Biochemist: A lone tyrosine stands out at this site on a VRR-NUC domain protein. The target sequence is: MNLAKIPADIPVFGDVNFRGKCPLETPEQISFLTLLRREFPDLAEIAVHIRNEGKRSKRQGAQQKAEGMNTGASDIVIPCEPPILIELKRRDHTLSSTSNEQLKYLINAQKLGAFACYALGAVGAMEAVRVWHTTKTAR

Our starting minibinder, 71 residues long, is: RLSFFANLSDDQVEAIAKAFIRAARLGMSISPSVAAQVLSNPRSRRRFRRAMEREGAGDLFDRLERLARSR

A model of the two together, with the target as the first chain:
């Protein structure tokens, strides 16, 4: 993922220096939701995984063949106040990509008051939620 | 143009509607900006209304519409 194109006010949670084999985004999303349920059960009850449905929202039976598109960003939305929007990426960010569309989405969400970020792996996503929780209580 | 929720499937609409219902039941504040985004498209608005009415939460849908306007 090209970190240089991400504005400084869009946080990237996780270890940006990690390199190596790591899970794909979907297993990381599952791990995140498990960790979230343990630490913030109320947030986990309302967390929603949103995949851009445009053309392949239901890949249930159809195992994918144009691979690059099937790792598409998983959007995690928690409609709390302020809302949490997480673009979950692989732990090694060099194995993931971010589109201008994803970036614009996060920038626009932040302008509307959301806690909008990238997260590297489930651990990065949990860091994001912990920061949100601390910042929310200090408001 | 500004949308958190472009091109949602029926399953995703239902999942989001259920998340709003759960948030209300837990007494959690529902984000006006998420409500505004969900309801920004007339087709999405109609789909969310139906999903919420199916769950007996029509009153919550009316409240979300009001929150969406308050921005």
């Amino acid at each position: 993922m090209n970190l240089a194109k991400i504005p400084a006010d869009i946080p990237v949670f996780g270890d940006v220096n990690f390199r190596g084999k790591c899970p794909l985004e979907t297993p990381e999303q599952i791990s995140f939701l498990t960790l979230l349920r343990r630490e913030f059960p109320d947030l986990a009850e309302i967390a929603v995984h949103i995949r851009n449905e445009g053309k392949r929202s239901k890949r249930q039976g159809a195992q994918q063949k144009a691979e690059g598109m099937n790792t598409g960003a998983s959007d995690i939305v928690i409609p709390c106040e302020p809302p949490i929007l997480i673009e979950l990426k692989r732990r090694d960010h060099t194995l993931s990509s971010t589109s201008n569309e994803q970036l614009k989405y996060l920038i626009n969400a932040q302008k509307l008051g959301a806690f909008a970020c990238y997260a590297l792996g489930a651990v990065g996503a949990m860091e994001a939620v912990r920061v949100w929780h601390t910042t929310k209580t200090a408001r | 143009r500004l949308s958190f929720f472009a091109n949602l499937s029926d399953d995703q609409v239902e999942a989001i509607a259920k998340a709003f219902i759960r948030a209300a039941r837990l007494g959690m504040s529902i984000s006006p900006s998420v409500a505004a985004q969900v309801l920004s498209n007339p087709r999405s608005r109609r789909r969310f209304r139906r999903a919420m009415e199916r769950e007996g939460a029509g009153d919550l849908f009316d409240r979300l519409e009001r929150l969406a306007r308050s921005r």

How do they meet?

Structural biologist: The binder's opening loop lies against that tyrosine, the target's Tyr105. Its first helix covers the target's Ile46, Val48 and Ile50, and the next loop reaches the target's Pro79. All structures and outcomes here are predictions, with no affinity measurements behind them.

Biochemist: I'll name binder mutations, and you give their target partners. What about Phe5→Leu + Ala23→Tyr + Leu26→Ile?

Structural biologist: Phe5 touches Ile50 and Val77, Ala23 meets Ile46, and Leu26 rests against Asp42 and Glu45. The variant ranks far lower, so we keep the start. No reliable binding mode emerges. Tyrosine may be too bulky for alanine's place, though any of the three could be responsible.

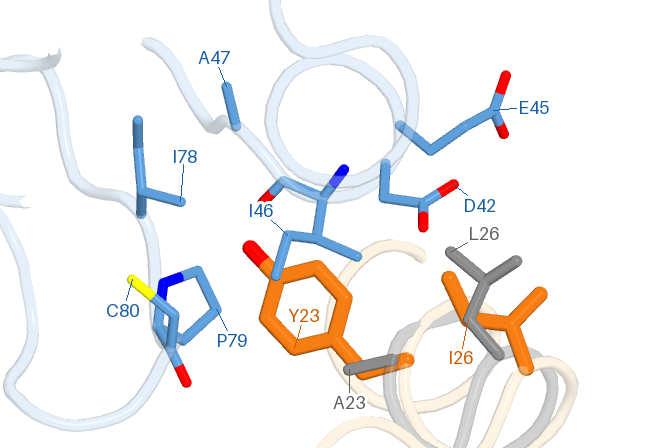
Ala23→Tyr and Leu26→Ile are overlaid on the earlier pose near Asp42, Glu45 and Ile46, with old side chains gray, new ones orange and target residues blue. In every panel, a dashed line is a polar contact in that particular model; a bond that most other predictions lack is treated as absent in the text.

Biochemist: And Phe4→Gly + Ile16→Leu?

Structural biologist: Phe4 sits among Leu85, Tyr105, Ala109 and Leu112, with a backbone hydrogen bond to Tyr105; Ile16 covers Val48 and Ile50. The predicted effect is positive, making this the working design. Gly4 only grazes Tyr105, while Leu16 keeps both partners. Leucine may fit better, or glycine may relax the loop.

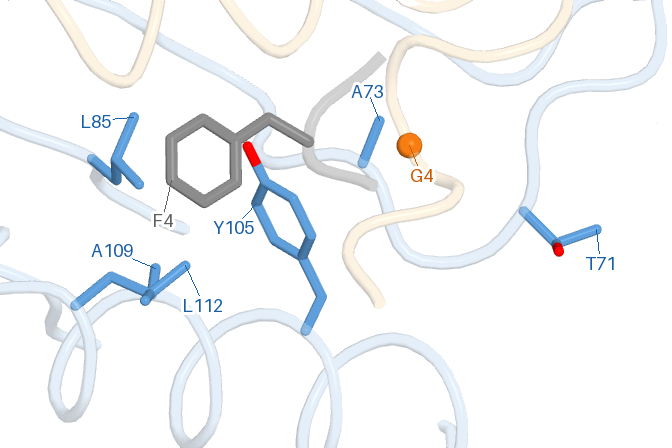
Phe4→Gly is shown beside the target's Leu85, Tyr105, Ala109 and Leu112.

Biochemist: What does Arg43→Lys do?

Structural biologist: Arg43, in the third helix, has no lasting target contact. The ranking is essentially unchanged, and arginine stays. Lysine finds no partner either, which probably explains the indifference.

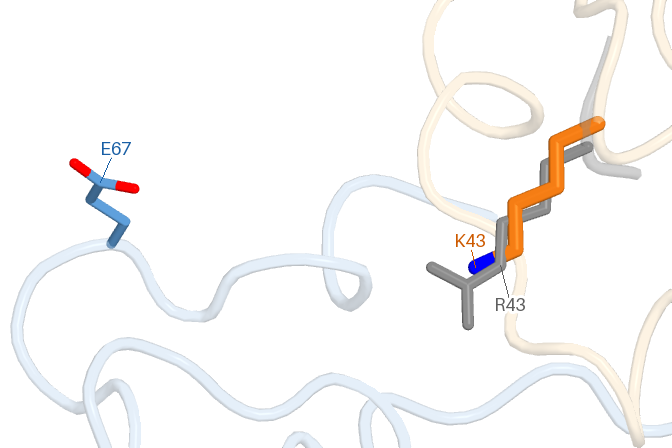
Arg43→Lys appears with the target's Glu67.

Biochemist: How about Met28→Ile?

Structural biologist: Met28, in the loop after the first helix, leans on Asp42 and Ile46. This ranks higher and is carried forward. Isoleucine touches the same pair; its stiffer, branched side chain may fit them more snugly.

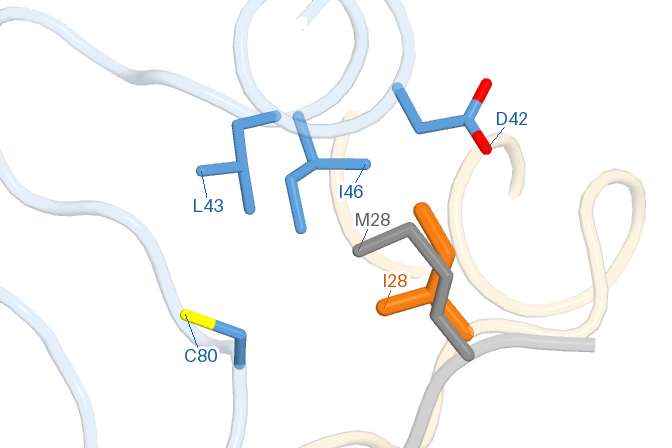
Met28→Ile is drawn against the target's Asp42, Ile46 and Cys80.

Biochemist: And Leu2→Pro?

Structural biologist: Leu2 lies across Tyr105, Asn108, Ala109 and Leu112. The predicted effect is negative, so leucine remains. The pose shifts, Pro2 makes only a backbone hydrogen bond to Asn108, and binder Phe5 reaches Leu85. That probably cannot repay the lost hydrophobic cover.

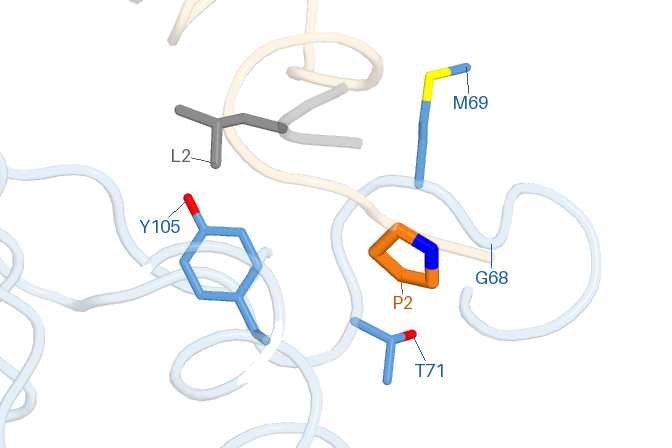
Leu2→Pro appears near the target's Met69 and Tyr105, with the old binder overlaid on the new pose.

Biochemist: What happens with Arg22→Gly + Ser31→Trp?

Structural biologist: Arg22 lies against Glu45 and hydrogen-bonds to its backbone. Ser31 pairs backbones with Pro79, hydrogen-bonds to Glu81 and touches Pro83. The variant ranks far lower and is dropped. It has no dependable pose: tryptophan may crowd the loop, glycine may weaken the helix, or both.

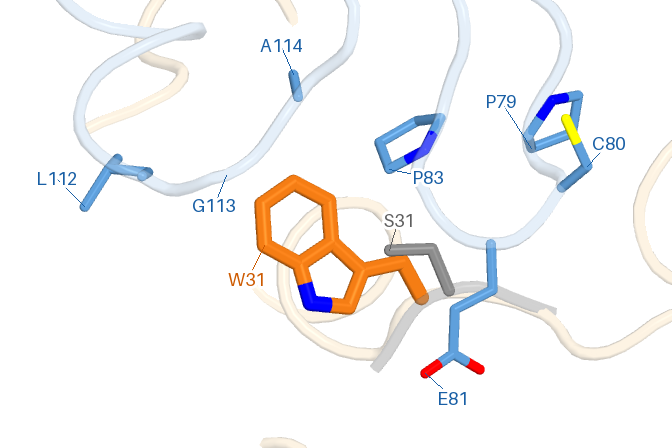
Ser31→Trp is shown with the target's Pro79, Glu81 and Pro83.

Biochemist: And Ser29→Arg?

Structural biologist: This loop serine only brushes Pro79, Cys80 and Glu81. Arginine ranks higher and joins the working design. Its contacts are equally faint, so they don't explain the gain; attraction to the negative Glu81 is one possibility.

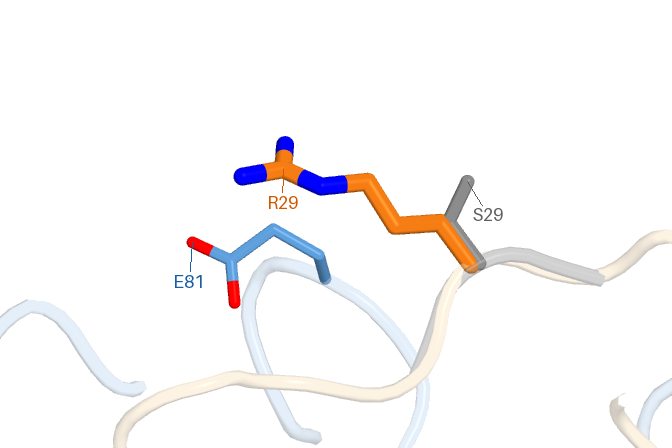
Ser29→Arg is drawn beside the target's Glu81.

Biochemist: What about Gly4→Met + Ala15→Ser + Phe20→Trp?

Structural biologist: Gly4 grazes Ile50 and Tyr105, Ala15 grazes Val48, and Phe20 rests on Pro79. The predicted effect is strongly negative, and none is kept. In a shifted pose, Met4 reaches Leu85, Tyr105 and Ala109, Ser15 still grazes Val48, and Trp20 scarcely meets Pro79. Binder Leu2 loses Ala109 and Leu112, and Leu26 loses Asp42. These losses plausibly outweigh methionine's packing.

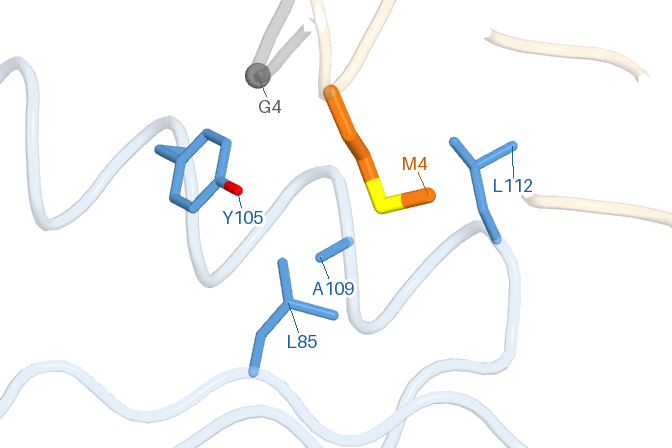
Gly4→Met appears among the target's Leu85, Tyr105 and Ala109, with the old binder overlaid on the new pose.

Biochemist: And Ser9→Asp + Ile28→Val?

Structural biologist: Ser9 has no regular partner, while Ile28 now touches Asp42, Ile46 and Cys80. The predicted effect is neutral, so the working design stands. Asp9 forms a salt bridge with Arg51, but the smaller Val28 retains only Cys80. Gain and loss may cancel.

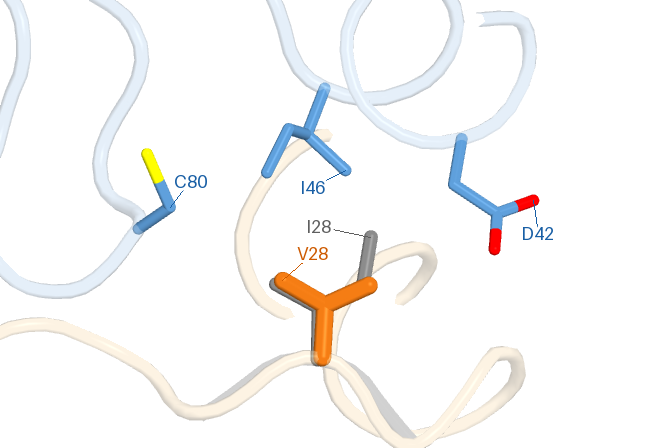
Ile28→Val is shown with the target's Asp42, Ile46 and Cys80.

Biochemist: How does Arg29→Gly fare?

Structural biologist: Arg29 skims Pro79, Cys80 and Glu81. Glycine ranks far lower, so arginine stays. The same faint contacts persist, leaving the drop unexplained, although lost charge or a floppier loop could contribute.

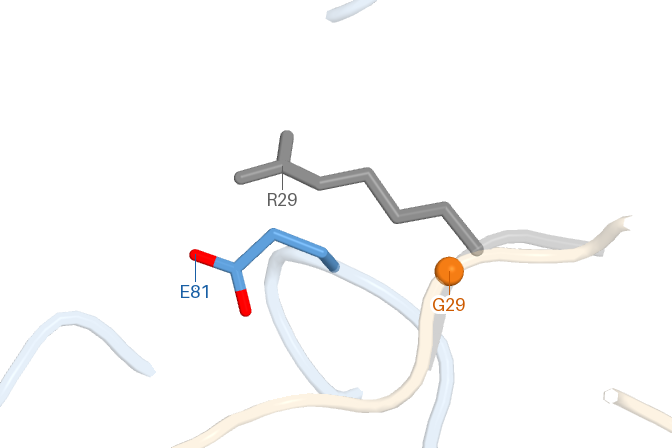
Arg29→Gly appears beside the target's Glu81.

Biochemist: What about Gly4→Phe + Arg22→Lys?

Structural biologist: Gly4 brushes Ile50 and Tyr105; Arg22 holds Glu45 through packing, a hydrogen bond and a salt bridge. This ranks higher and becomes the working design. The pose shifts, seating Phe4 against Leu85, Asn108, Ala109 and Leu112, while Lys22 merely skims Glu45 and Ile46. In the binder's opening loop, Leu2 trades Ala109 for Lys111, Ser3's backbone hydrogen-bonds to Asn108, and Ala6 meets Tyr105. Better loop seating may explain it, but neither mutation is isolated.

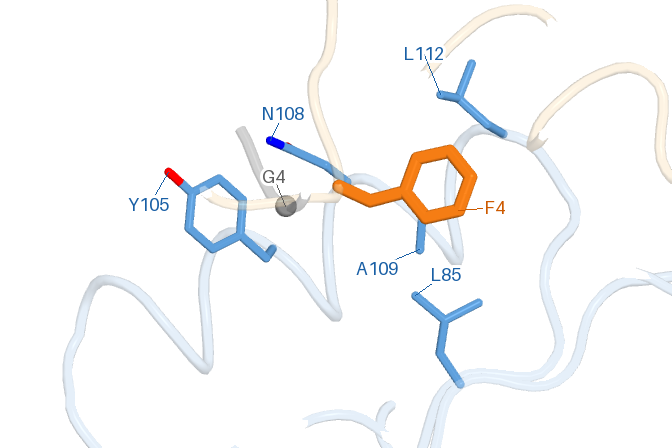
Gly4→Phe is drawn among the target's Leu85, Asn108, Ala109 and Leu112, with the old binder overlaid on the new pose.

Biochemist: And Phe5→Leu + Ala17→Gly + Phe48→Met?

Structural biologist: Phe5 covers Ile50 and Val77; the helical Ala17 and Phe48 lack stable target contacts. The predicted effect is positive, and all three carry forward. Leu5 only brushes Val77, Gly17 and Met48 remain unpartnered, and binder Phe4 gains Tyr105. The contacts give no clear cause, but Leu5 is tolerated here, hinting that the first variant's trouble lies at position 23 or 26.

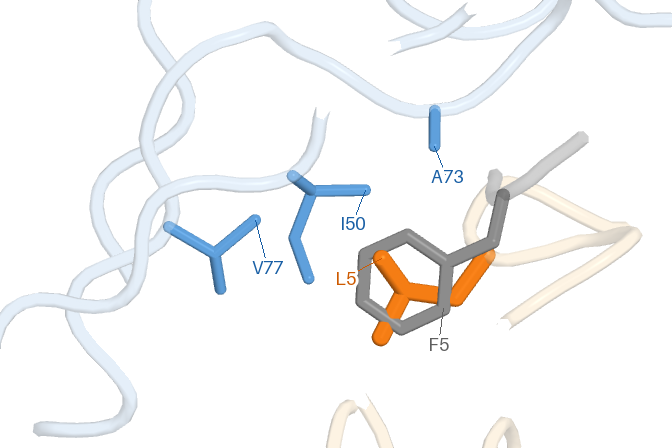
Phe5→Leu is shown near the target's Ile50, Ala73 and Val77.

Biochemist: What comes of Ser3→Phe + Gln12→Tyr?

Structural biologist: Ser3's backbone bonds to Asn108, and Gln12 rests on Ile50. The ranking holds about level, so neither is adopted. Phe3 keeps that bond, and Tyr12 adds Val48. Elsewhere on the binder, Leu5 gains Ala73 and Ala6 pairs backbones with Gly72, but Leu8 loses Ile50 and Leu16 swaps Val48 for Pro79. Contact seems simply redistributed.

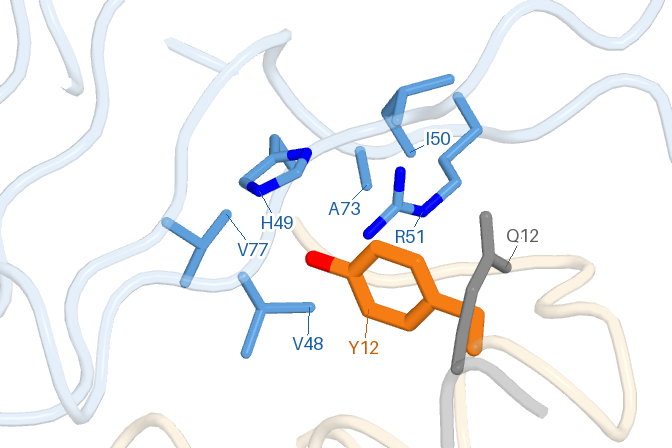
Gln12→Tyr appears with the target's Val48, Ile50 and Arg51.

Biochemist: And Arg29→Lys + Gln37→Phe + Arg71→Lys?

Structural biologist: Arg29 now lies against Glu81, their backbones hydrogen-bonded; Gln37 and Arg71 graze Leu112. The variant ranks far lower and is set aside. Lys29 touches Glu81 without that bond, and the other two have no lasting contact. Binder Leu2, Ser3 and Phe4 lose Lys111, Asn108 and Leu112, respectively. Charge alone may not suffice at 29, though the accompanying mutations cloud that inference.

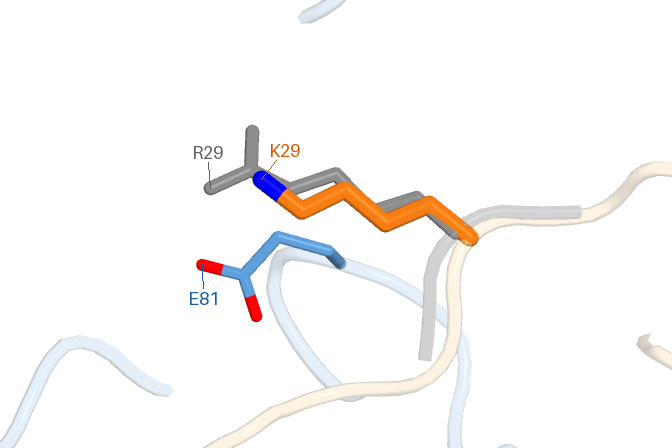
Arg29→Lys is drawn next to the target's Glu81.

Biochemist: How about Leu5→Met + Gln12→Gly + Leu26→His?

Structural biologist: Leu5 brushes Val77, Gln12 touches Ile50, and Leu26 spans Asp42 and Glu45. The predicted effect is strongly negative, leaving the working design unchanged. Met5 settles onto Val77, but Gly12 scarcely reaches Ile50 and His26 keeps only Glu45. Binder Ala6 loses Tyr105, Ala23 loses Ile46, and Leu16 exchanges Val48 for Pro79. The first helix probably sits less well.

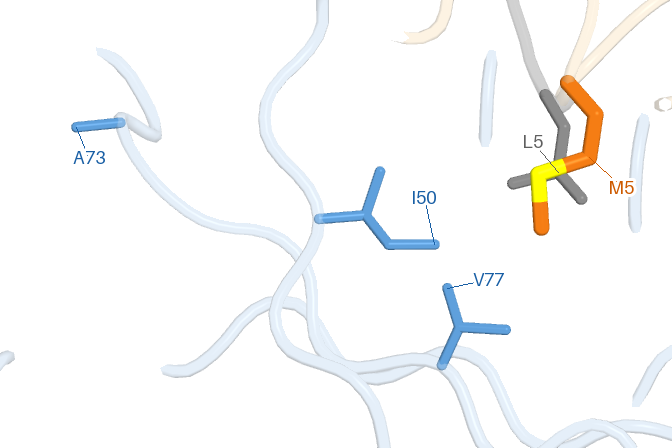
Leu5→Met is shown beside the target's Ile50, Ala73 and Val77.

Biochemist: And Phe4→Leu + Asn7→Ser?

Structural biologist: Phe4 contacts Leu85, Tyr105, Ala109 and Leu112; Asn7 has no consistent partner. This ranks lower and isn't kept. Leu4 retains Leu85 and Ala109, with a backbone hydrogen bond to Tyr105. Ser7 meets Met69 and Leu5 gains Val77, but binder Leu2, Ser3 and Ala6 lose Lys111, Asn108 and Tyr105, respectively. The aromatic ring may help position the whole loop.

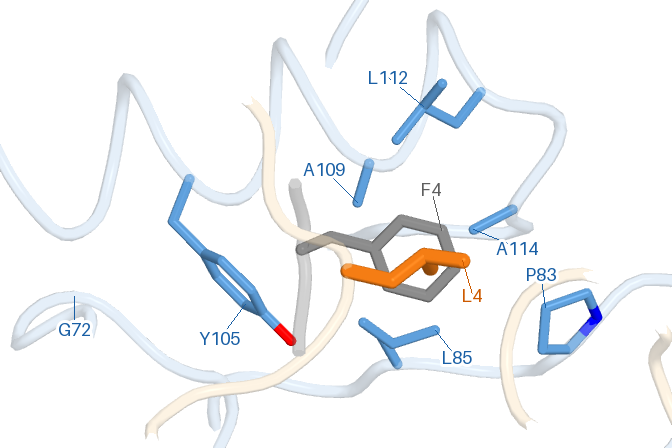
Phe4→Leu appears among the target's Leu85, Tyr105, Ala109 and Leu112.

Biochemist: Which design comes out best overall?

Structural biologist: The one carrying Phe5→Leu + Ile16→Leu + Ala17→Gly + Arg22→Lys + Met28→Ile + Ser29→Arg + Phe48→Met, with Phe4 restored. It ranks far higher than the start, with a confidently predicted interface. Its sequence is: RLSFLANLSDDQVEALGKAFIKAARLGIRISPSVAAQVLSNPRSRRRMRRAMEREGAGDLFDRLERLARSR

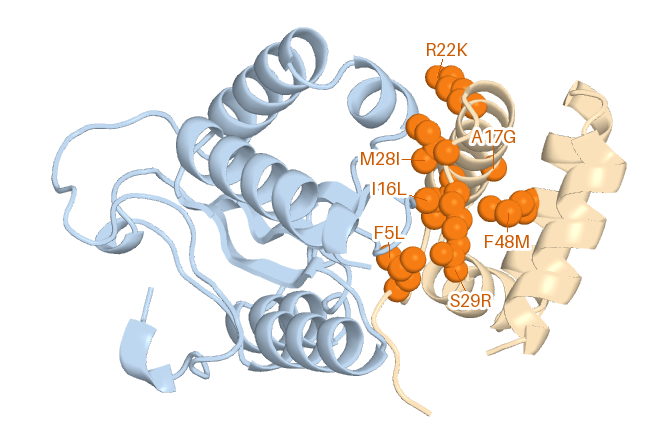
The whole final complex shows the target in pale blue, the binder in pale orange and side chains differing from the start as orange spheres.

Biochemist: So what does this target want from a binder?

Structural biologist: The predictions favor hydrophobic cover for the target helix bearing Tyr105 and Leu112, supplied by Leu2 and probably Phe4, although glycine at 4 also appears in an improved variant. Along the binder's first helix, Leu16 covers Val48 and Ile50, small Ala19 and Ala23 meet Ile46, Phe20 rests on Pro79, and Leu26 spans Asp42 and Glu45.

The clearest preferences lie in the following binder loop: isoleucine at 28 against Ile46, and arginine at 29 beside Glu81, each supported by a single mutation. Nearby, the small Ser31 pairs backbones with Pro79. The predictions disfavor proline at 2 and glycine at 29 and, less certainly because other mutations accompany them, tryptophan at 20 or 31 and tyrosine at 23.